# Reading a nanobody interface with the putative HNH nuclease YajD

The target, YajD from Eubacteriales: MDSLELVQWISTLLKNNNIKAFYNSSLWLHTRADVLERDHNECQKCKAKGLFSPADCVHHKNHIKEHPELAVDKENLISLCNECHNEEHPEKFLKYRRKKKQLNKERW

The starting nanobody: QLQLVESGGGLVQAGGSMRLSCAASRNIANSLVGWHRQAPGKQRELVAKILGDRTSYADSVKGRFTISRDNTKNTVYLQMNSLKVEDTAVYYCAAFLWEDLYLYWGQGTQVTVSS

Here is the predicted structure of the unmutated complex.
């Protein structure tokens, strides 16, 4: 699937409130695994501060809703622990606390 | 509801240059547009894409091909330099329209590079 076809698929998923299908897809799971391997399963923001924290998720630097064309671009992806991830998305952290049952491991 | 018409293909000698055009029947200034190609017996591959000011290229064409756009003409271009026999393919324009949530394709234009 090329990036133009990917944008059509993700945009349709977003319109239908079904983005979880992307995050459950083999495309995402393989991309996520590659990024975690690149990042040595460590939170990259913690590593930059001289600290160690295991990665909990793979974060989109440019969010998938606004940039579906970058959804599997590994340069747009970074491994983060939950704490660093929540700092990147304070508005989504509030949504997460209000909508816990909608959260999955790749909640962004 | 969108028509895409490619033009500019034909026969060119290796090392030569060629410019493809993709004319759109509707405004594509904010659309994700790509040039794809399909050689005989091969899968179709994306060679260049443009969204706003951002461009991206397949490794096989980097430094030789340039995608650009003229929004006043609703037209996207593919400038192909230093052409190789391996660039021989049917070239397709594709555009994703956000308002339609749909990926439109042109009918293609043949590019043949002779040695």
């Amino acid at each position: 699937m090329d990036s133009l076809e990917l944008v059509q698929w993700i945009s349709t998923l977003l319109k239908n409130n079904n983005i979880k299908a992307f995050y459950n897809s083999s495309l995402w799971l393989h991309t996520r695994a590659d990024v975690l391997e690149r990042d040595h399963n460590e939170c990259q923001k913690c590593k930059a501060k001289g600290l160690f924290s295991p990665a909990d998720c793979v974060h989109h630097k440019n969010h998938i809703k606004e940039h579906p064309e970058l959804a599997v671009d590994k340069e747009n992806l970074i491994s983060l622990c939950n704490e660093c991830h929540n700092e990147e998305h304070p508005e989504k952290f509030l949504k997460y606390r209000r909508k816990k049952k909608q959260l999955n491991k790749e909640r962004w | 509801q969108l028509q895409l018409v490619e033009s500019g293909g034909g026969l060119v000698q290796a090392g030569g240059s060629m410019r493809l055009s993709c004319a759109a029947s509707r405004n594509i200034a904010n659309s994700l547009v790509g040039w794809h190609r399909q050689a005989p017996g091969k899968q179709r591959e994306l060679v260049a894409k443009i969204l706003g000011d951002r461009t991206s290229y397949a490794d096989s064409v980097k430094g030789r091909f340039t995608i650009s756009r003229d929004n006043t003409k609703n037209t996207v271009y593919l400038q192909m330099n230093s052409l190789k026999v391996e660039d021989t393919a049917v070239y397709y324009c594709a555009a994703f329209l956000w308002e339609d949530l749909y990926l439109y394709w042109g009918q293609g234009t043949q590019v043949t590079v002779s040695s």

The site combines a helix near the target's N-terminus, including Ser3, Leu4, Val7, Gln8, Ser11 and Lys15, with a loop around Pro68 and Glu69. The binder's CDR3 lays Phe96, Trp98, Leu101 and Leu103 along this helix. Binder Leu32, His36, Leu46 and Lys49 gather near the start of the helix, while binder Leu51 touches the loop.

Residues are numbered sequentially along each chain, without an antibody numbering scheme. All structures and outcomes here come from computed predictions, and none is measured. Each variant is compared with the parent, meaning the best design so far.

## 1. N30Y and W98R

Do N30Y and W98R weaken binding? No, they are predicted to strengthen it.

Binder Trp98 rests against target Val7 and Pro68. Arg98 instead lies against target Glu66 and His67, with a hydrogen bond to His67 and a salt bridge to Glu69. Elsewhere, binder Arg54 gains a salt bridge to target Glu75, and binder Phe96 reaches target Pro68.

A positive charge plausibly suits this acidic loop. Binder position 30 makes no steady contact before or after, but its contribution cannot be separated out. Both edits carry forward.

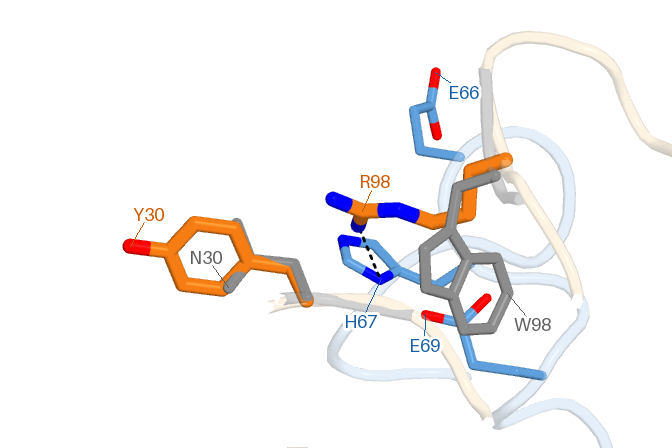
W98R and N30Y are shown with target Glu66, His67 and Glu69, with old side chains in gray, new ones in orange and target residues in blue. Here and below, any dashes link polar atoms that lie close in one sampled model; the description keeps to bonds found in a majority of the models.

## 2. F96Y and L101Y

Is the variant with F96Y and L101Y predicted to bind more strongly? No, it appears to bind far more weakly.

In the parent, Phe96 covers target Val7, Ser11 and Pro68. Binder Leu101 touches target Ser11, Lys15 and Pro68, and its backbone hydrogen-bonds to Lys15. The tyrosines add bulk and hydroxyl groups that may be hard to bury here, though the variant has no reliable pose to confirm this.

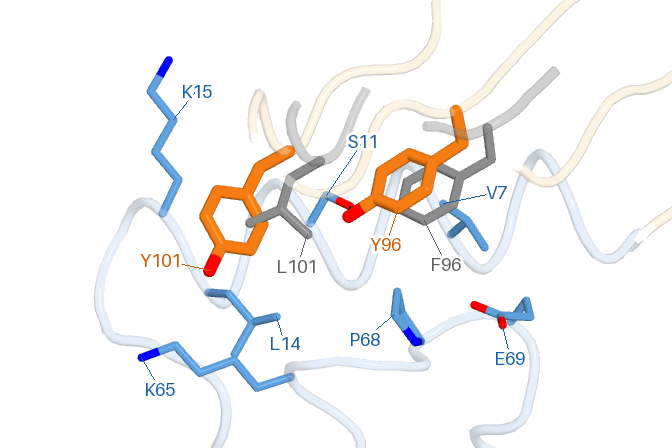
F96Y and L101Y are shown with target Val7, Ser11, Lys15 and Pro68.

## 3. L101E and Y102R

Are L101E and Y102R worth pursuing for binding? No, predicted binding is much worse.

Glutamate might seem a natural partner for target Lys15, but it replaces a leucine that packs against that lysine and target Pro68. Binder Tyr102 only grazes target Gln8 and Lys15. The new contacts are uncertain, so lost nonpolar packing is just one possible cause.

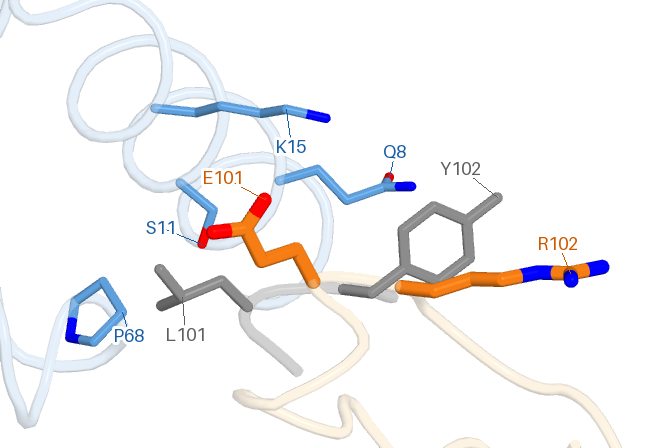
L101E and Y102R appear with target Gln8, Ser11, Lys15 and Pro68.

## 4. L32M and R98K

Is L32M with R98K an upgrade? No, it is a large predicted downgrade.

Binder Met32 keeps leucine's contacts with target Leu4 and Glu69. Binder Lys98 merely brushes target Glu66, giving up arginine's bonds to His67 and Glu69. Binder Arg54 also loses its salt bridges to target Asp73 and Glu75, and binder Leu101 its backbone bond to target Lys15. The losses spread across the interface and cannot be pinned on either edit alone.

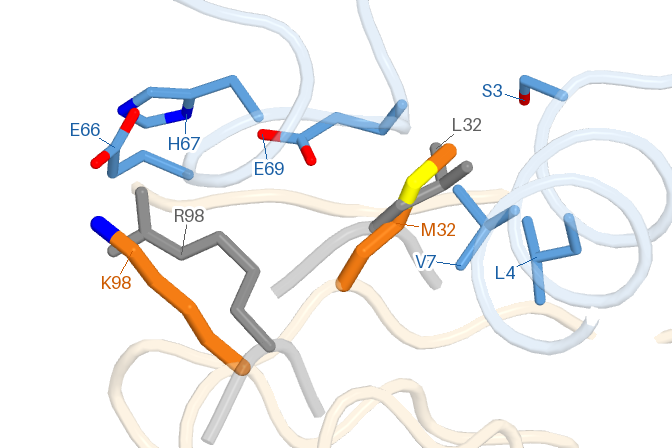
L32M and R98K are shown with target Leu4, Glu66, His67 and Glu69.

## 5. L32V and F96Y

Where does L32V with F96Y belong: stronger binder, weaker binder or no change? It is modelled as a far weaker binder.

Valine is shorter than binder Leu32 and may fail to span target Leu4 and Glu69, while binder Tyr96 again brings a hydroxyl to a largely nonpolar patch. Both ideas are inferences, since the variant cannot be placed with confidence.

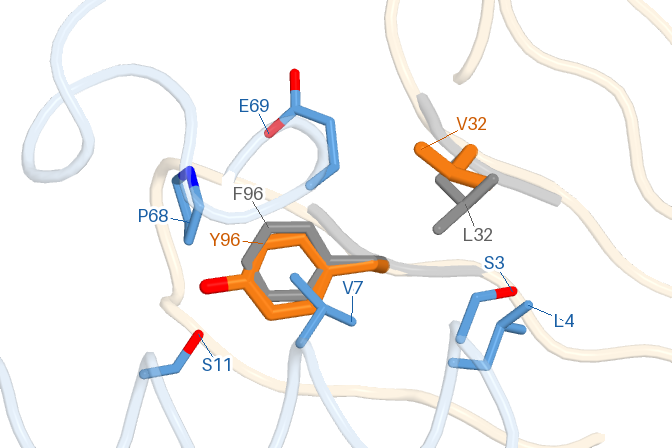
L32V and F96Y appear with target Leu4, Val7, Pro68 and Glu69.

## 6. L32Y and L101V

Would the nanobody bind better or worse after L32Y and L101V? Much worse, according to the prediction.

One binder leucine grows into an aromatic ring and the other shrinks. Crowding near target Leu4 or reduced reach toward target Ser11 and Lys15 could be responsible, but no dependable pose distinguishes them.

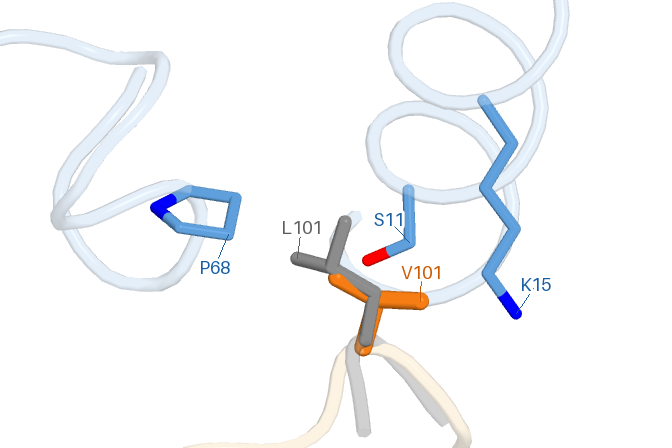
L101V is shown with target Ser11, Lys15 and Pro68.

## 7. F96L and L101N

Do F96L and L101N weaken binding? Yes, predicted binding drops sharply.

Leucine keeps binder position 96 hydrophobic but lacks the flat ring that covers target Val7 and Pro68. Asparagine is close to binder Leu101 in size but polar. The new contacts are unresolved, yet the result suggests that a rough resemblance is not enough for this pair.

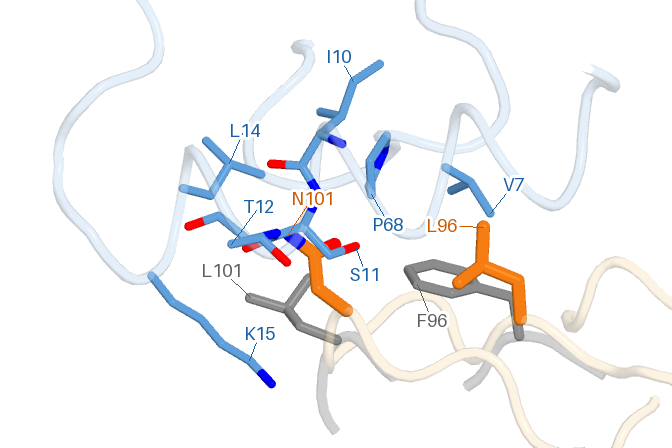
F96L and L101N appear with target Val7, Ser11, Lys15 and Pro68.

## 8. L101F and L103R

Is the variant with L101F and L103R expected to bind more strongly? No, it appears far weaker.

The parent's Leu103 sits against target Leu4 and Gln8, with a backbone hydrogen bond to Gln8. Arginine would put a charge beside that target leucine, while phenylalanine needs more room at binder position 101. Either could disturb how CDR3 follows the helix, and no trustworthy pose emerges.

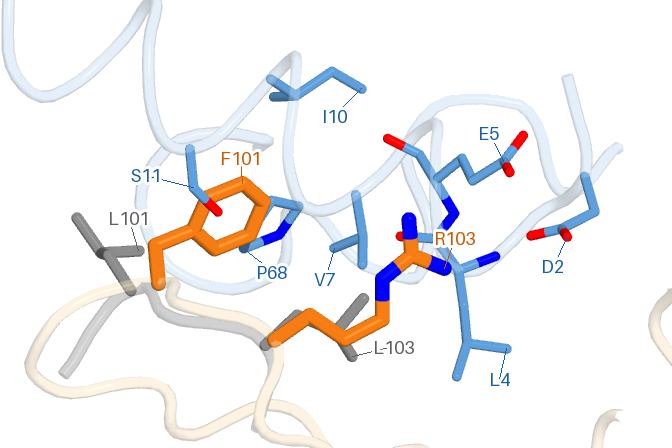
L101F and L103R are shown with target Leu4, Val7, Ser11 and Pro68.

## 9. F96Y and L103I

Is F96Y with L103I worth pursuing? No, its computed binding is far worse.

Isoleucine moves the side chain's branch point at the contact with target Leu4 and Gln8, though the resulting arrangement is uncertain. F96Y has now fared badly with three different partners. That casts suspicion on its hydroxyl without isolating it.

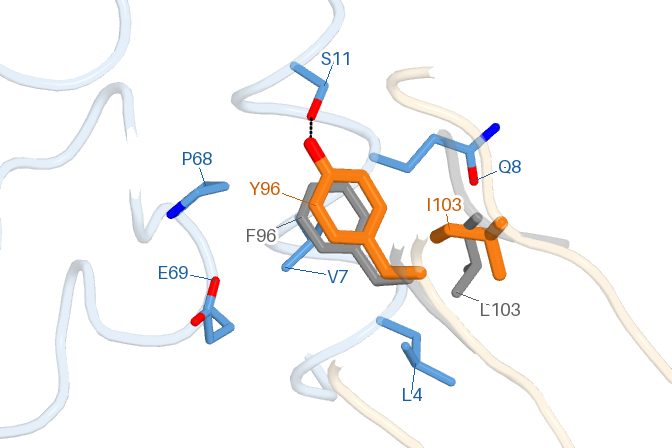
F96Y and L103I appear with target Leu4, Val7, Gln8 and Pro68.

## 10. L101Y and Y102N

Are L101Y and Y102N an upgrade? No, they are a steep downgrade in predicted binding.

Neither new side chain can be placed reliably. Binder Tyr102 has only a glancing contact in the parent, so losing the fit of binder Leu101 against target Ser11, Lys15 and Pro68 seems the likelier cause. Tyr102 could also help shape CDR3, however.

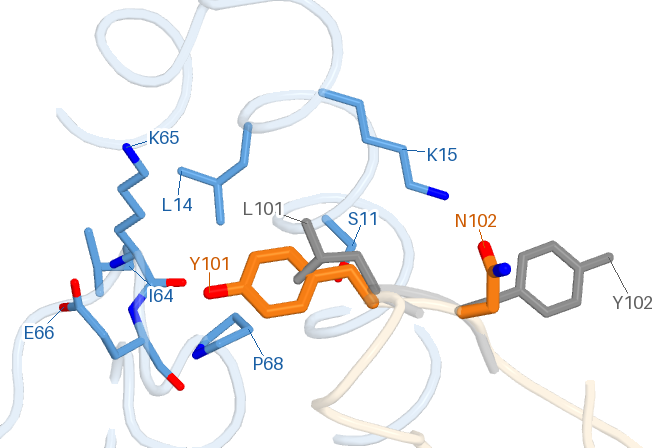
L101Y and Y102N are shown with target Ser11, Leu14, Lys15 and Pro68.

## 11. S31D and L97W

Do S31D and L97W give a stronger binder, a weaker one or no change? The prediction is a much weaker one.

Neither binder Ser31 nor Leu97 steadily touches the target, and the variant has no convincing pose, so contacts do not explain this result. A negative charge near the target's acidic loop, or a bulky ring reshaping CDR3, is only a guess.

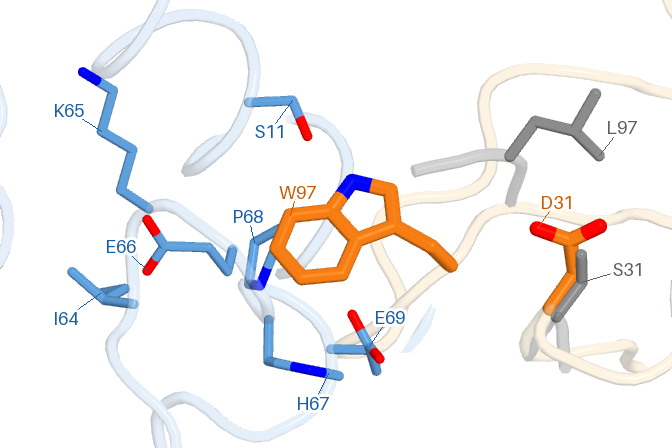
S31D and L97W appear with target Glu66, His67, Pro68 and Glu69.

## 12. R98K and L103V

Would binding be better or worse after R98K and L103V? It is predicted to be far better.

Binder Val103 keeps leucine's packing against target Leu4 and Gln8, along with the backbone bond to Gln8. Binder Lys98 only skims target Glu66, His67 and Glu69, so arginine's bonds there appear dispensable. Binder Leu32, Ala94 and Tyr102 gain packing against target Ser3, Leu4 and Gln8 respectively, while binder Leu46 leaves target Leu4.

The smaller valine may let neighbouring residues settle onto the helix. Still, neither edit is tested alone, and the opposite outcome of R98K with L32M shows how much its partner matters. Both edits carry forward into the new parent.

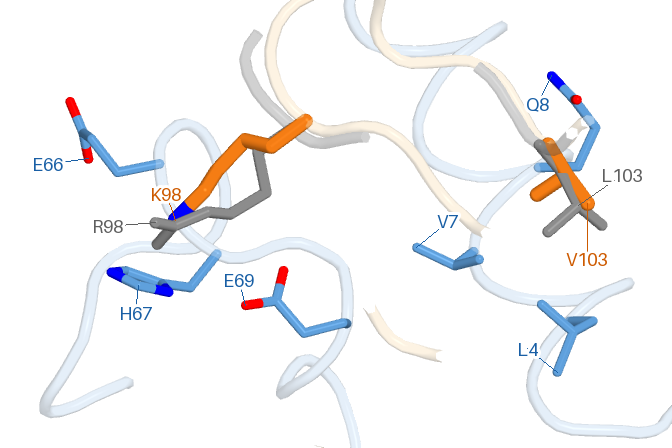
R98K and L103V are shown with target Leu4, Gln8, Glu66, His67 and Glu69.

## 13. L51K and R54H

Do L51K and R54H weaken binding? Yes, by a wide predicted margin.

Binder Lys51 retains leucine's packing against target Glu69, adding a salt bridge to it and a hydrogen bond to the backbone of target Glu66. Binder His54 touches target Leu70 but lacks arginine's salt bridges to Asp73 and Glu75. Histidine is shorter and mostly neutral, so that loss may outweigh the gains. Partly burying the lysine could also be costly.

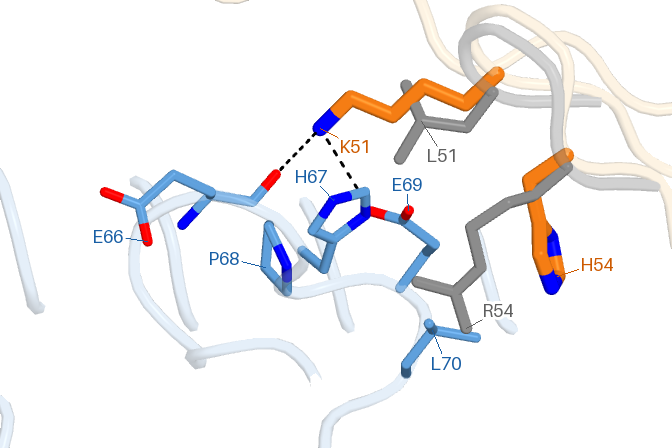
L51K and R54H appear with target Glu66, Glu69 and Leu70.

## 14. G34R and R54K

Are G34R and R54K predicted to tighten binding? No, it appears far weaker.

Binder Gly34 lies just within reach of target Leu4, where a long, charged side chain may have no room. Lysine keeps the charge of binder Arg54 but lacks the forked tip suited to bridging target Asp73 and Glu75. Without a credible pose, both explanations stay open.

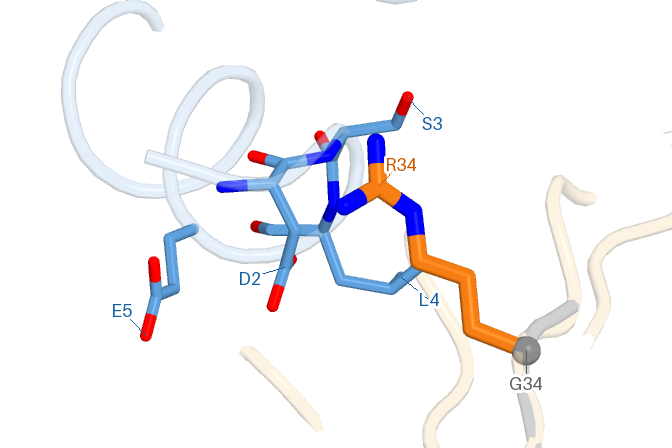
G34R is shown with target Asp2, Ser3, Leu4 and Glu5.

## 15. F96P and L101H

Is the variant with F96P and L101H worth pursuing? No, it is expected to bind much worse.

Proline removes the ring that this parent rests on target Val7, Pro68 and Glu69, and it constrains the backbone. Histidine puts a polar ring where binder Leu101 meets target Ser11 and Lys15. CDR3 plausibly loses both shape and packing, although its new position is uncertain.

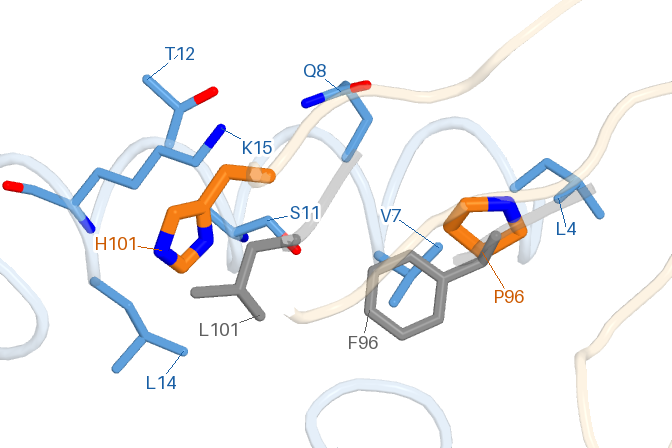
F96P and L101H appear with target Val7, Gln8, Ser11 and Lys15.

## 16. D100T and L101I

Is D100T with L101I an upgrade? No, it is modelled as a major downgrade.

Binder Asp100 and Leu101 both hydrogen-bond to target Lys15 through their backbones. Threonine and isoleucine branch close to the backbone and could alter that geometry, and D100T also removes a negative charge near the lysine. The pose is too uncertain to check either idea, and the parent stays.

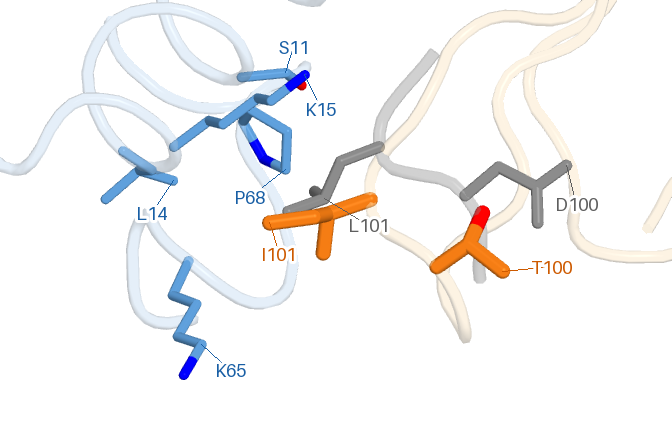
D100T and L101I are shown with target Ser11, Leu14, Lys15 and Pro68.

## What the target wants from a binder

The best design overall is variant 12: QLQLVESGGGLVQAGGSMRLSCAASRNIAYSLVGWHRQAPGKQRELVAKILGDRTSYADSVKGRFTISRDNTKNTVYLQMNSLKVEDTAVYYCAAFLKEDLYVYWGQGTQVTVSS

It differs from the start by N30Y, W98K and L103V and is predicted to bind far better, with moderate confidence in its modelled interface.

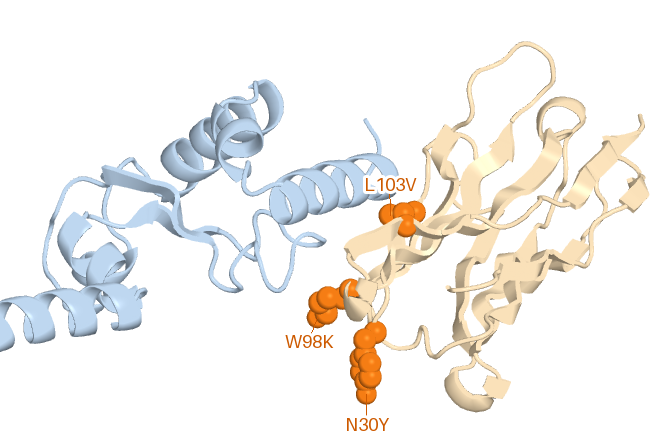
The final complex shows the target in pale blue and the binder in pale orange, with side chains that differ from the start as orange spheres.

The predictions favor closely fitted nonpolar side chains against the helix and neighbouring loop. Binder Leu32 and a compact Val103 meet target Leu4, binder Phe96 covers target Val7 and Pro68, and binder Leu101 meets target Ser11 and Lys15.

Around that packing, they favor keeping the polar links: binder His36 to target Asp2, binder Lys49 to target Ser3, and the CDR3 backbone to target Gln8 and Lys15. The acidic loop appears to suit binder Arg54, paired with target Asp73 and Glu75, and a positive residue at binder position 98, which need not form a salt bridge.

They disfavor replacing binder Leu32, Arg54, Phe96 or Leu101, even with similar residues, and placing large charged side chains beside target Leu4. Because every edit comes paired with another, these preferences at single positions remain inferences.